The target is a bacterial SnoaL-like domain-containing protein. Its binding site combines aromatic and aliphatic side chains on helices and strands with polar and charged neighbours.

Target sequence: MSAAETRRAMERWYDDMWSKKAFELVPEIAGPVYTRHEPNGTRAITAEEYRDQLLQFGPNLDVQELTYRLVVEDDMVTAIGRWKLNGAVQHWVQAFRVQNGKLVETWLSGIASDCEW

Starting minibinder, 91 residues: SEEEEEQELLEEIFALLREIVKLAEEIKERIANSGDDDDEEDAEDEKRVSRLQYSMNKLLGYMMFNPDADLRRVLREFKAIKKELEKIKYK

This is the structural model for those sequences.
Amino acid sequence: MSAAETRRAMERWYDDMWSKKAFELVPEIAGPVYTRHEPNGTRAITAEEYRDQLLQFGPNLDVQELTYRLVVEDDMVTAIGRWKLNGAVQHWVQAFRVQNGKLVETWLSGIASDCEW
Amino acid sequence: SEEEEEQELLEEIFALLREIVKLAEEIKERIANSGDDDDEEDAEDEKRVSRLQYSMNKLLGYMMFNPDADLRRVLREFKAIKKELEKIKYK
């Protein structure tokens, strides 16, 4: 799979899914299993389960000013991102594994919230 | 039922979330409209509001991504965040 295809999957994830809160797109972009490694632990979740979790919270999420930079190598992509969520600026570094054009695994880490890029 | 109680907790948490967002926006707008860029109290208030908003979002992330999240804890902490914002707004 090409780096261009990997980059396009990430652009759909941020530009279409998150920025527009188009959570119905999650099973098109990720899965069928989307393993999440978060500070609280690791869980294997289906893309449909993740979509449903995001839909439950969606009416209470105000996503603004989402910007990101991507570093892509083979089947891995690292995003360095920033958004204003519910009025608060947050920064993150998040890596993803992409297989067959879909996000199948992610590692989420935080960066200090009171810094600028 | 346990499902009904969980749904009621979620609805209460979401209502608090919306109140917290509104309070924080009102405080930041008041500070922005003051016209005094040198006010050290306003600068500290803005930092405090931003940290409370960040805490709100961290709790939201905890709840969104942890199916076993302690919703009563989230509710208690949202109430505390709201109370701190009210202290800033009404001082």

The binder uses two helices. From the first, F14, L17 and R18 meet target N60. From the second, L60, M63 and M64 gather around target F57, while N57 hydrogen-bonds to the backbone of target L85. Residues belong to the binder unless marked as the target's.

Every structure and effect on binding described here comes from computation, not experiment. Each step mutates the best design so far and is compared with it.

Step 1. Does L60I impair binding to the target?

Result: No; predicted binding is left intact. On helix 2, leucine rests against target F57 and L61, whereas isoleucine only grazes them, suggesting that this close packing is not essential. With nothing gained, L60 stays.

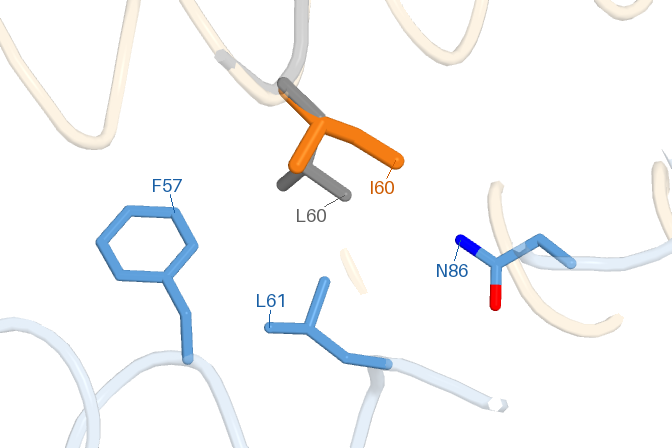
L60I near target F57, L61 and N86, with the old side chain gray, the new one orange and target residues blue. Only one of the repeated predictions is pictured each time, with dashes for its possible hydrogen bonds; the discussion ignores those that don't recur across predictions.

Step 2. Could G61F give the binder a tighter hold on the target?

Result: Yes, a tighter hold is predicted. Glycine on helix 2 makes no lasting contact, but phenylalanine reaches target strand residues W83 and L85. Covering these hydrophobic side chains probably outweighs the weakened contact between V21 and target N86. G61F is kept.

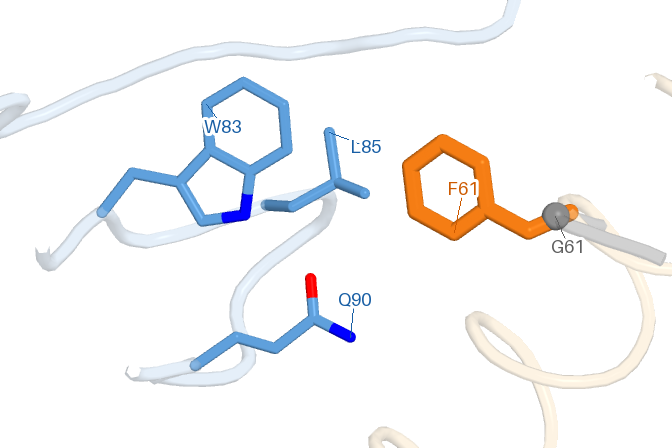
G61F beside target W83, L85 and Q90.

Step 3. Does R18W+V21A+L60M+M64I leave binding intact?

Result: No, it greatly impairs predicted binding. Beforehand, R18 hydrogen-bonds to target N60, V21 grazes target N86, and L60 and M64 cover target F57 and L61. The variant cannot be placed reliably, so contacts cannot identify the cause. The set is dropped.

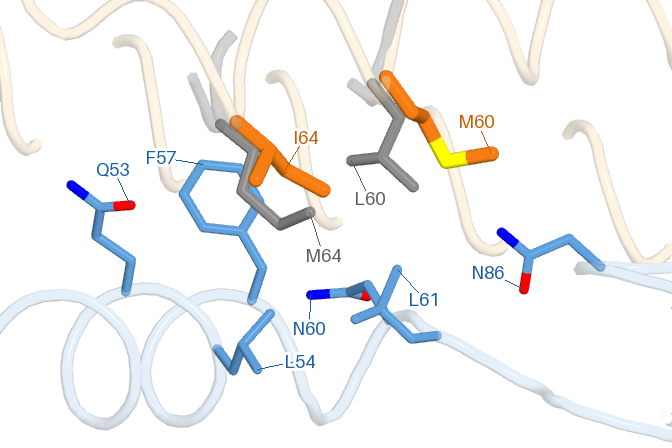
M64I and L60M overlaid on the earlier pose, near target L54, F57 and L61.

Step 4. Does R18Y+F61W impair binding?

Result: Yes, modelled binding is impaired. Tyrosine loses the hydrogen bond from R18 to target N60. Tryptophan still meets target W83 and L85, but M64 leaves target L54, perhaps because the larger ring shifts helix 2. The two effects cannot be separated, and neither mutation is kept.

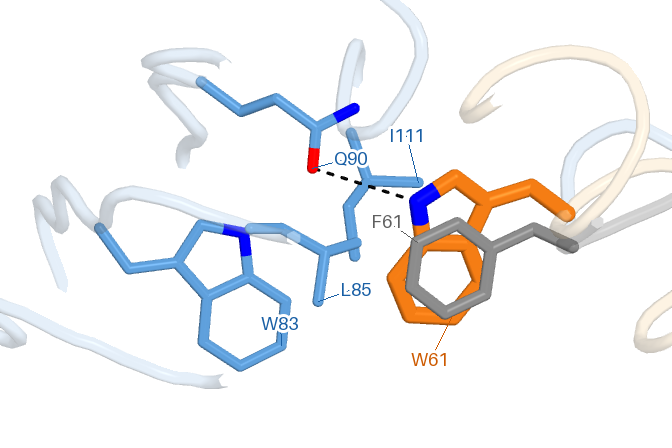
F61W beside target W83, L85, Q90 and I111.

Step 5. Could F14E+Y62F+M63Q+M64Q tighten the hold?

Result: No, a much looser hold is predicted. Positions 14 and 63 leave target F57, and Q64 retains that ring but loses target L54 and L61. Although F62 gains target P39 and L108, polar side chains probably make a poor cover for the hydrophobic patch. The set is discarded.

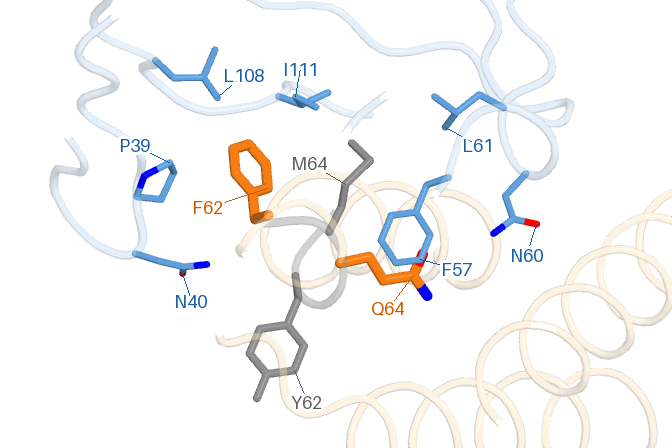
M64Q and Y62F with target P39, F57, L61 and L108.

Step 6. Does F14I+K28Q+N57H+L60D leave binding intact?

Result: No, computed binding suffers badly, and no dependable arrangement emerges. The original K28 and N57 hydrogen-bond to the target backbone at G87 and L85, while F14 and L60 lie against target F57. Disturbing those bonds or burying an aspartate could each be costly. None is carried forward.

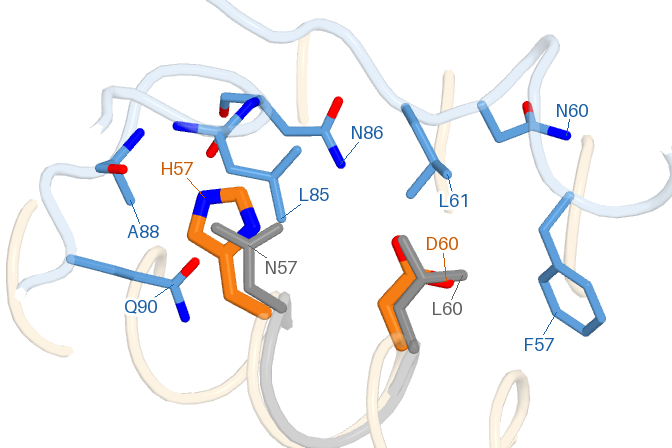
N57H and L60D overlaid on the earlier pose, near target F57, L61, L85 and N86.

Step 7. Does Q53D+M56H+M63V+F65Y impair binding?

Result: Yes, predicted binding is severely impaired, and the set is rejected. Along helix 2, Q53 originally skims the target's N86–A88 stretch, M56 meets target N86, M63 target F57, and F65 target E38 and Y50. The variant's placement is too uncertain to explain the loss.

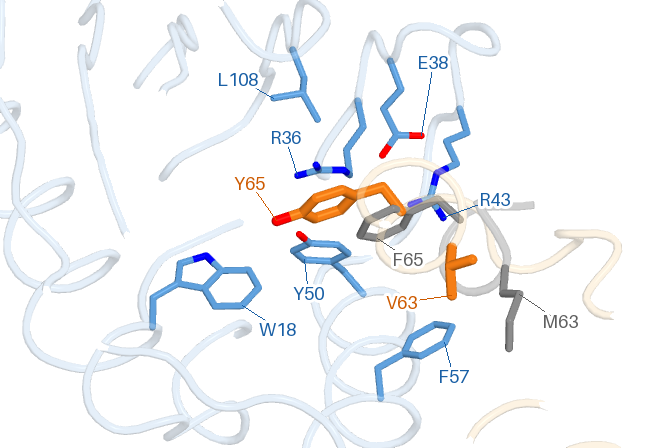
F65Y and M63V with target E38, R43, Y50 and F57.

Step 8. Could L17M+Y54D+N57S+F65L give a tighter hold?

Result: No, the modelled hold is looser. M17 meets target N86 and D54 hydrogen-bonds to target S113, but L65 loses target Y50. S57 gives up asparagine's bonds to target L85 and N86 for a backbone bond to target Q90, possibly because serine is too short. None is kept.

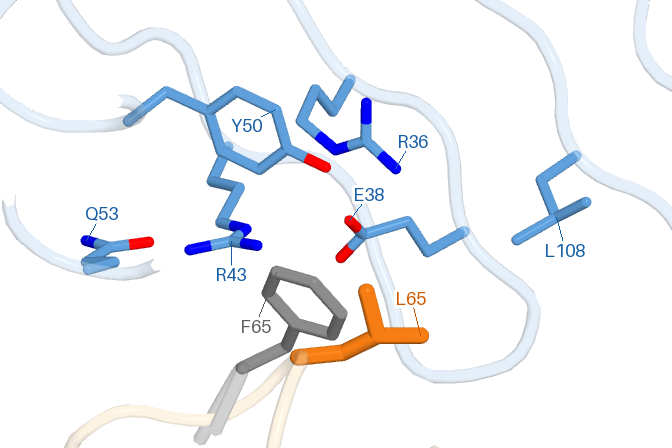
F65L near target E38, R43 and Y50.

Step 9. Does L17H+M63V leave binding intact?

Result: No, predicted binding falls sharply. L17 on helix 1 only brushes target N60 and N86, while M63 rests on target F57. Without a trustworthy model of the new complex, neither mutation can be singled out, and the pair is dropped.

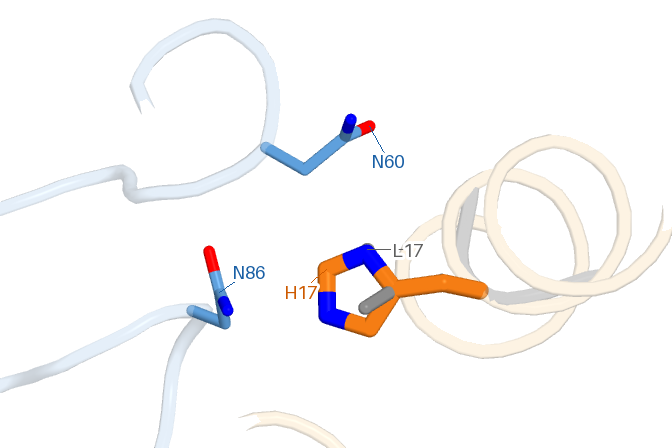
L17H overlaid on the earlier pose, beside target N60 and N86.

Step 10. Does Y62F+F65M impair binding?

Result: No, it improves predicted binding. Position 62 loses a faint contact with target N40. At the end of helix 2, M65 keeps target E38 and trades target Y50 for P39; elsewhere, L17 settles against target N60. Flexible methionine may fit this edge better, though its contribution is not isolated. Both mutations are kept.

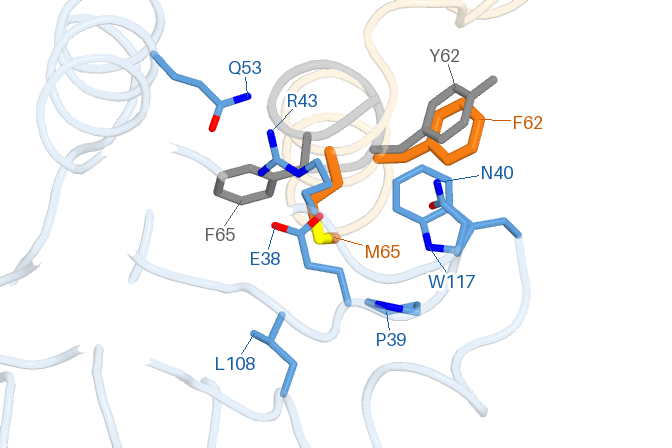
F65M and Y62F with target E38, P39 and N40.

Step 11. Could R18L+Q53M+F62L+M64I tighten the hold?

Result: No, a far looser hold is expected. Leucine cannot reproduce the hydrogen bond from R18 to target N60. Q53 originally meets target A88, M64 covers target Q53, L54 and F57, and F62 has no stable partner. The new contacts are unreliable, leaving the cause open. The set is discarded.

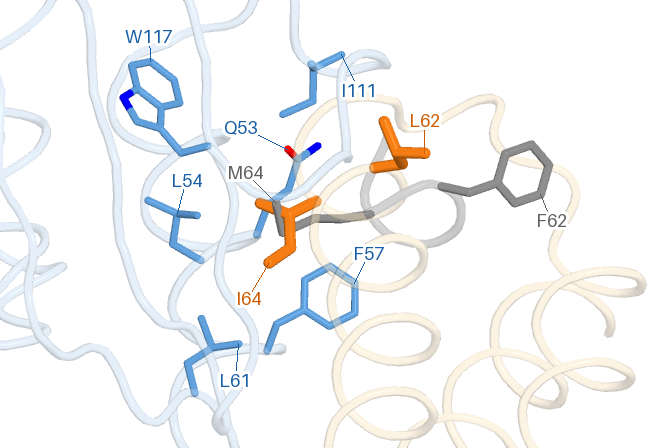
M64I and F62L with target Q53, L54, F57 and I111.

Step 12. Does L17R+Q53E+L60Y+F62I leave binding intact?

Result: No, it strongly impairs computed binding, and none is kept. Before mutation, L17 touches target N60, Q53 target A88, and L60 target F57 and L61. Tyrosine might crowd that last site, but with no credible placement of the variant this remains a guess.

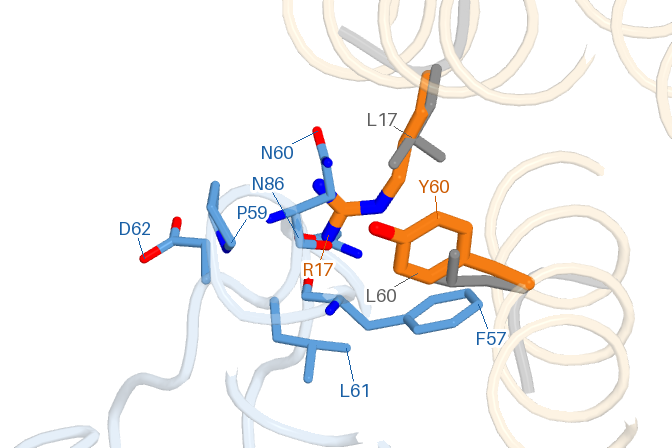
L60Y and L17R overlaid on the earlier pose, near target F57, N60 and L61.

Step 13. Does L17K+R18D+Q53L+M65D impair binding?

Result: No, modelled binding improves. D65 forms a salt bridge and a backbone hydrogen bond with target R43, despite the like charge of nearby target E38. L53 spans target G87 and A88, and K17 stays against target N60. Elsewhere, F61 gains target W18 and K28 regains its bond to target G87. Together these gains apparently outweigh losing the bond from R18 to target N60 and the contact of L60 with target F57. All four are kept.

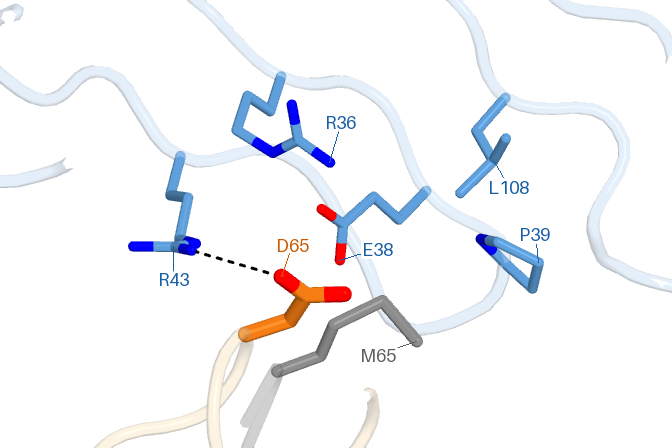
M65D near target R36, E38, P39 and R43.

Step 14. Could L10K+I20L give a tighter hold?

Result: No, the predicted hold stays similar. Both sit on helix 1, where position 10 only skims target Q56 before and after, and position 20 has no steady partner. Such marginal involvement probably explains the indifference. Neither is adopted.

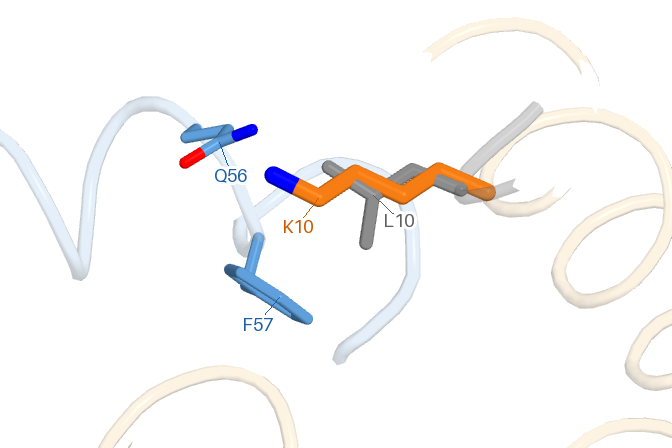
L10K near target Q56 and F57.

Step 15. Does K17Y+F62L+D65E+N66Y leave binding intact?

Result: No, predicted binding is much weaker. The longer E65 exchanges both links to target R43 for a salt bridge with target R36, still close to target E38. L62 has no lasting contact, while Y17 adds a hydrogen bond to target N86 and loop residue Y66 meets target N40. These contacts do not readily explain so large a loss. The set is dropped.

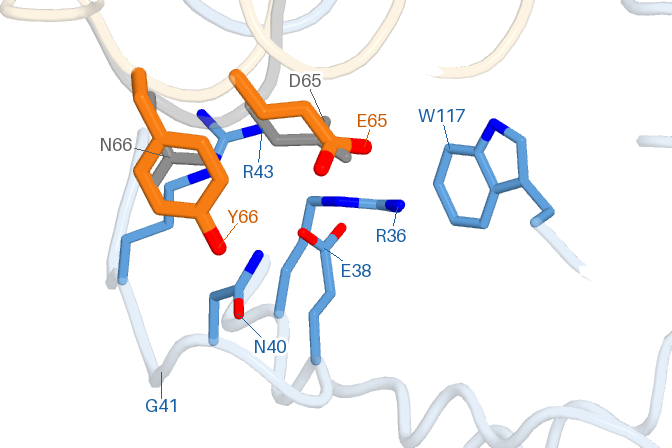
D65E and N66Y with target R36, E38, N40 and R43.

Step 16. Does R51A+L53A+N57Q+F61Y impair binding?

Result: Yes, computed binding is heavily impaired. A51 loses a faint contact with target D114, and A53 scarcely reaches target A88. Q57 loses the hydrogen bonds to target L85, N86 and Q90, while Y61 keeps target W83 but not W18, L61 or L85. A longer amide may misalign the bonds, and a hydroxyl may suit the hydrophobic pocket poorly. None is kept.

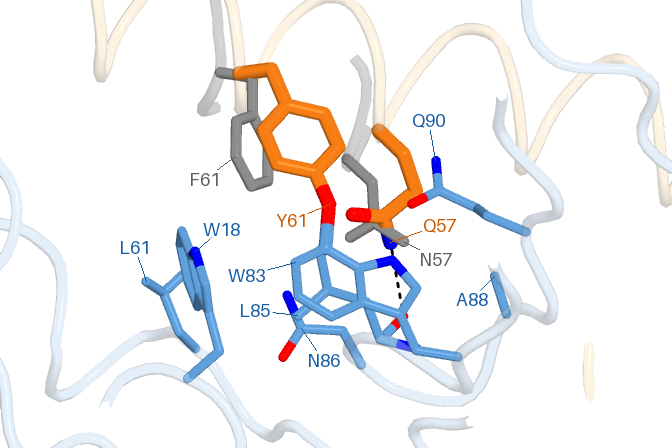
N57Q and F61Y with target W18, W83, L85, N86 and Q90.

Step 17. Could F62N+M64I tighten the hold?

Result: No, the modelled hold is similar, and the pair is not adopted. N62 grazes target N40 as phenylalanine does. I64 retains target L54 and F57 and swaps target Q53 for L61, apparently preserving the hydrophobic cover. The D65 salt bridge moves from target R43 to R36. This tolerance suggests that M64I alone need not explain steps 3 and 11.

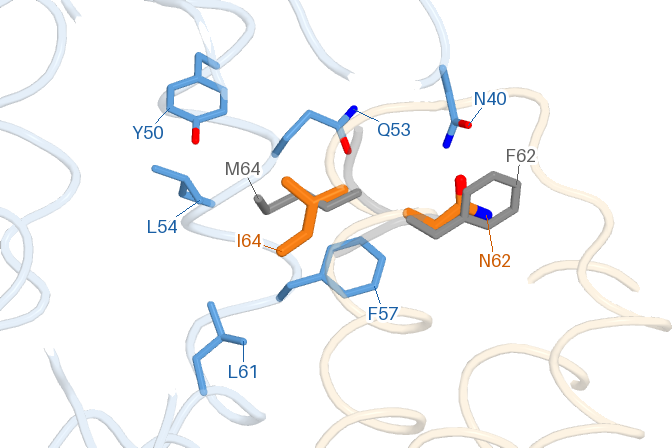
M64I and F62N with target N40, L54, F57 and L61.

Step 18. Does I13V+K28R+Y54V+M63V leave binding intact?

Result: Yes, and it improves predicted binding. R28 preserves the bond to the backbone of target G87, V54 keeps target Q90 but releases S113, and V63 stays on target F57. V13 makes no steady contact, while L10 now leans on target F57. Smaller side chains may let the helices settle more snugly, though no single mutation can be credited. All four are kept, including M63V, which appeared in losing combinations earlier.

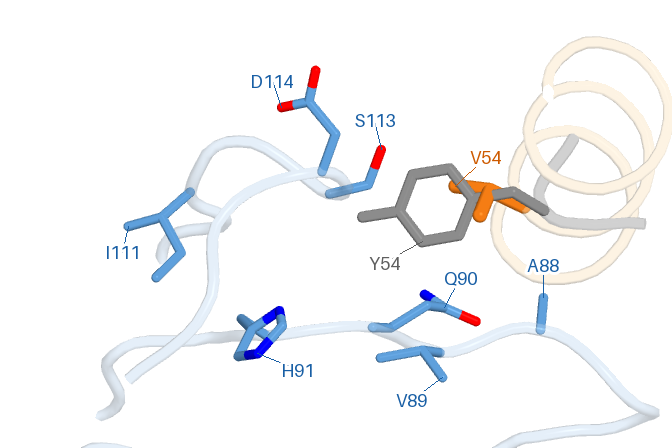
Y54V near target A88, Q90 and S113.

Step 19. Does L23T+D65Q impair binding?

Result: No; computed binding is essentially untouched. Position 23 on helix 1 has no stable target contact either way. Q65 loses the backbone bond to target R43 but lies against target E38 without charge repulsion, so the effects may cancel. Neither is adopted.

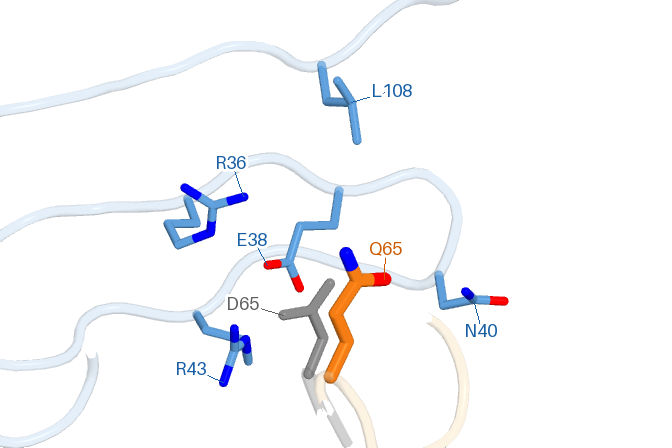
D65Q near target R36, E38 and R43.

The best design overall comes from step 18 and is predicted to bind far better than the start. It carries I13V+L17K+R18D+K28R+Q53L+Y54V+G61F+Y62F+M63V+F65D.

Final sequence: SEEEEEQELLEEVFALKDEIVKLAEEIRERIANSGDDDDEEDAEDEKRVSRLLVSMNKLLFFVMDNPDADLRRVLREFKAIKKELEKIKYK

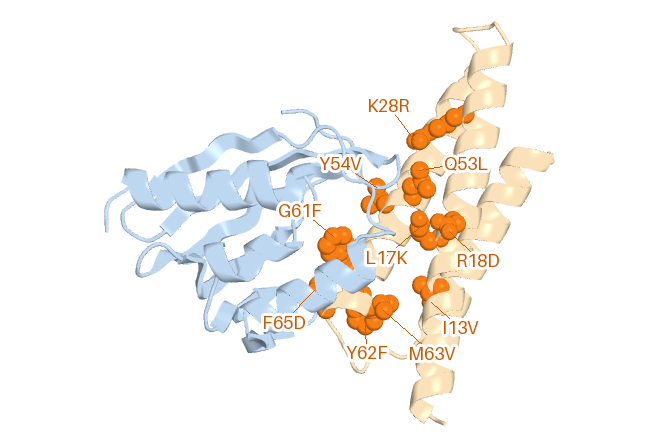
The whole final complex, with the target pale blue, the binder pale orange and side chains that differ from the start as orange spheres.

Against this target, the predictions favor hydrophobic cover of two patches. F61, the only individually isolated gain, fills the site formed by target W18, L61, W83 and L85. L10, F14, V63 and M64 surround target F57, with isoleucine also tolerated at 64.

They also favor well-placed polar contacts: asparagine at 57 for the backbone of target L85 and for target N86 and Q90, lysine or arginine at 28 for the backbone of target G87, and lysine at 17 for target N60. Nonpolar L53, V54 and M56 line the target's N86–Q90 stretch. Position 65 is more permissive, accommodating methionine, aspartate or glutamine.

The predictions argue against polar replacements at 14, 63 and 64, against replacing N57, and against tyrosine or tryptophan at 61. These warnings all come from combined mutations, so each is less certain than the benefit of phenylalanine at 61.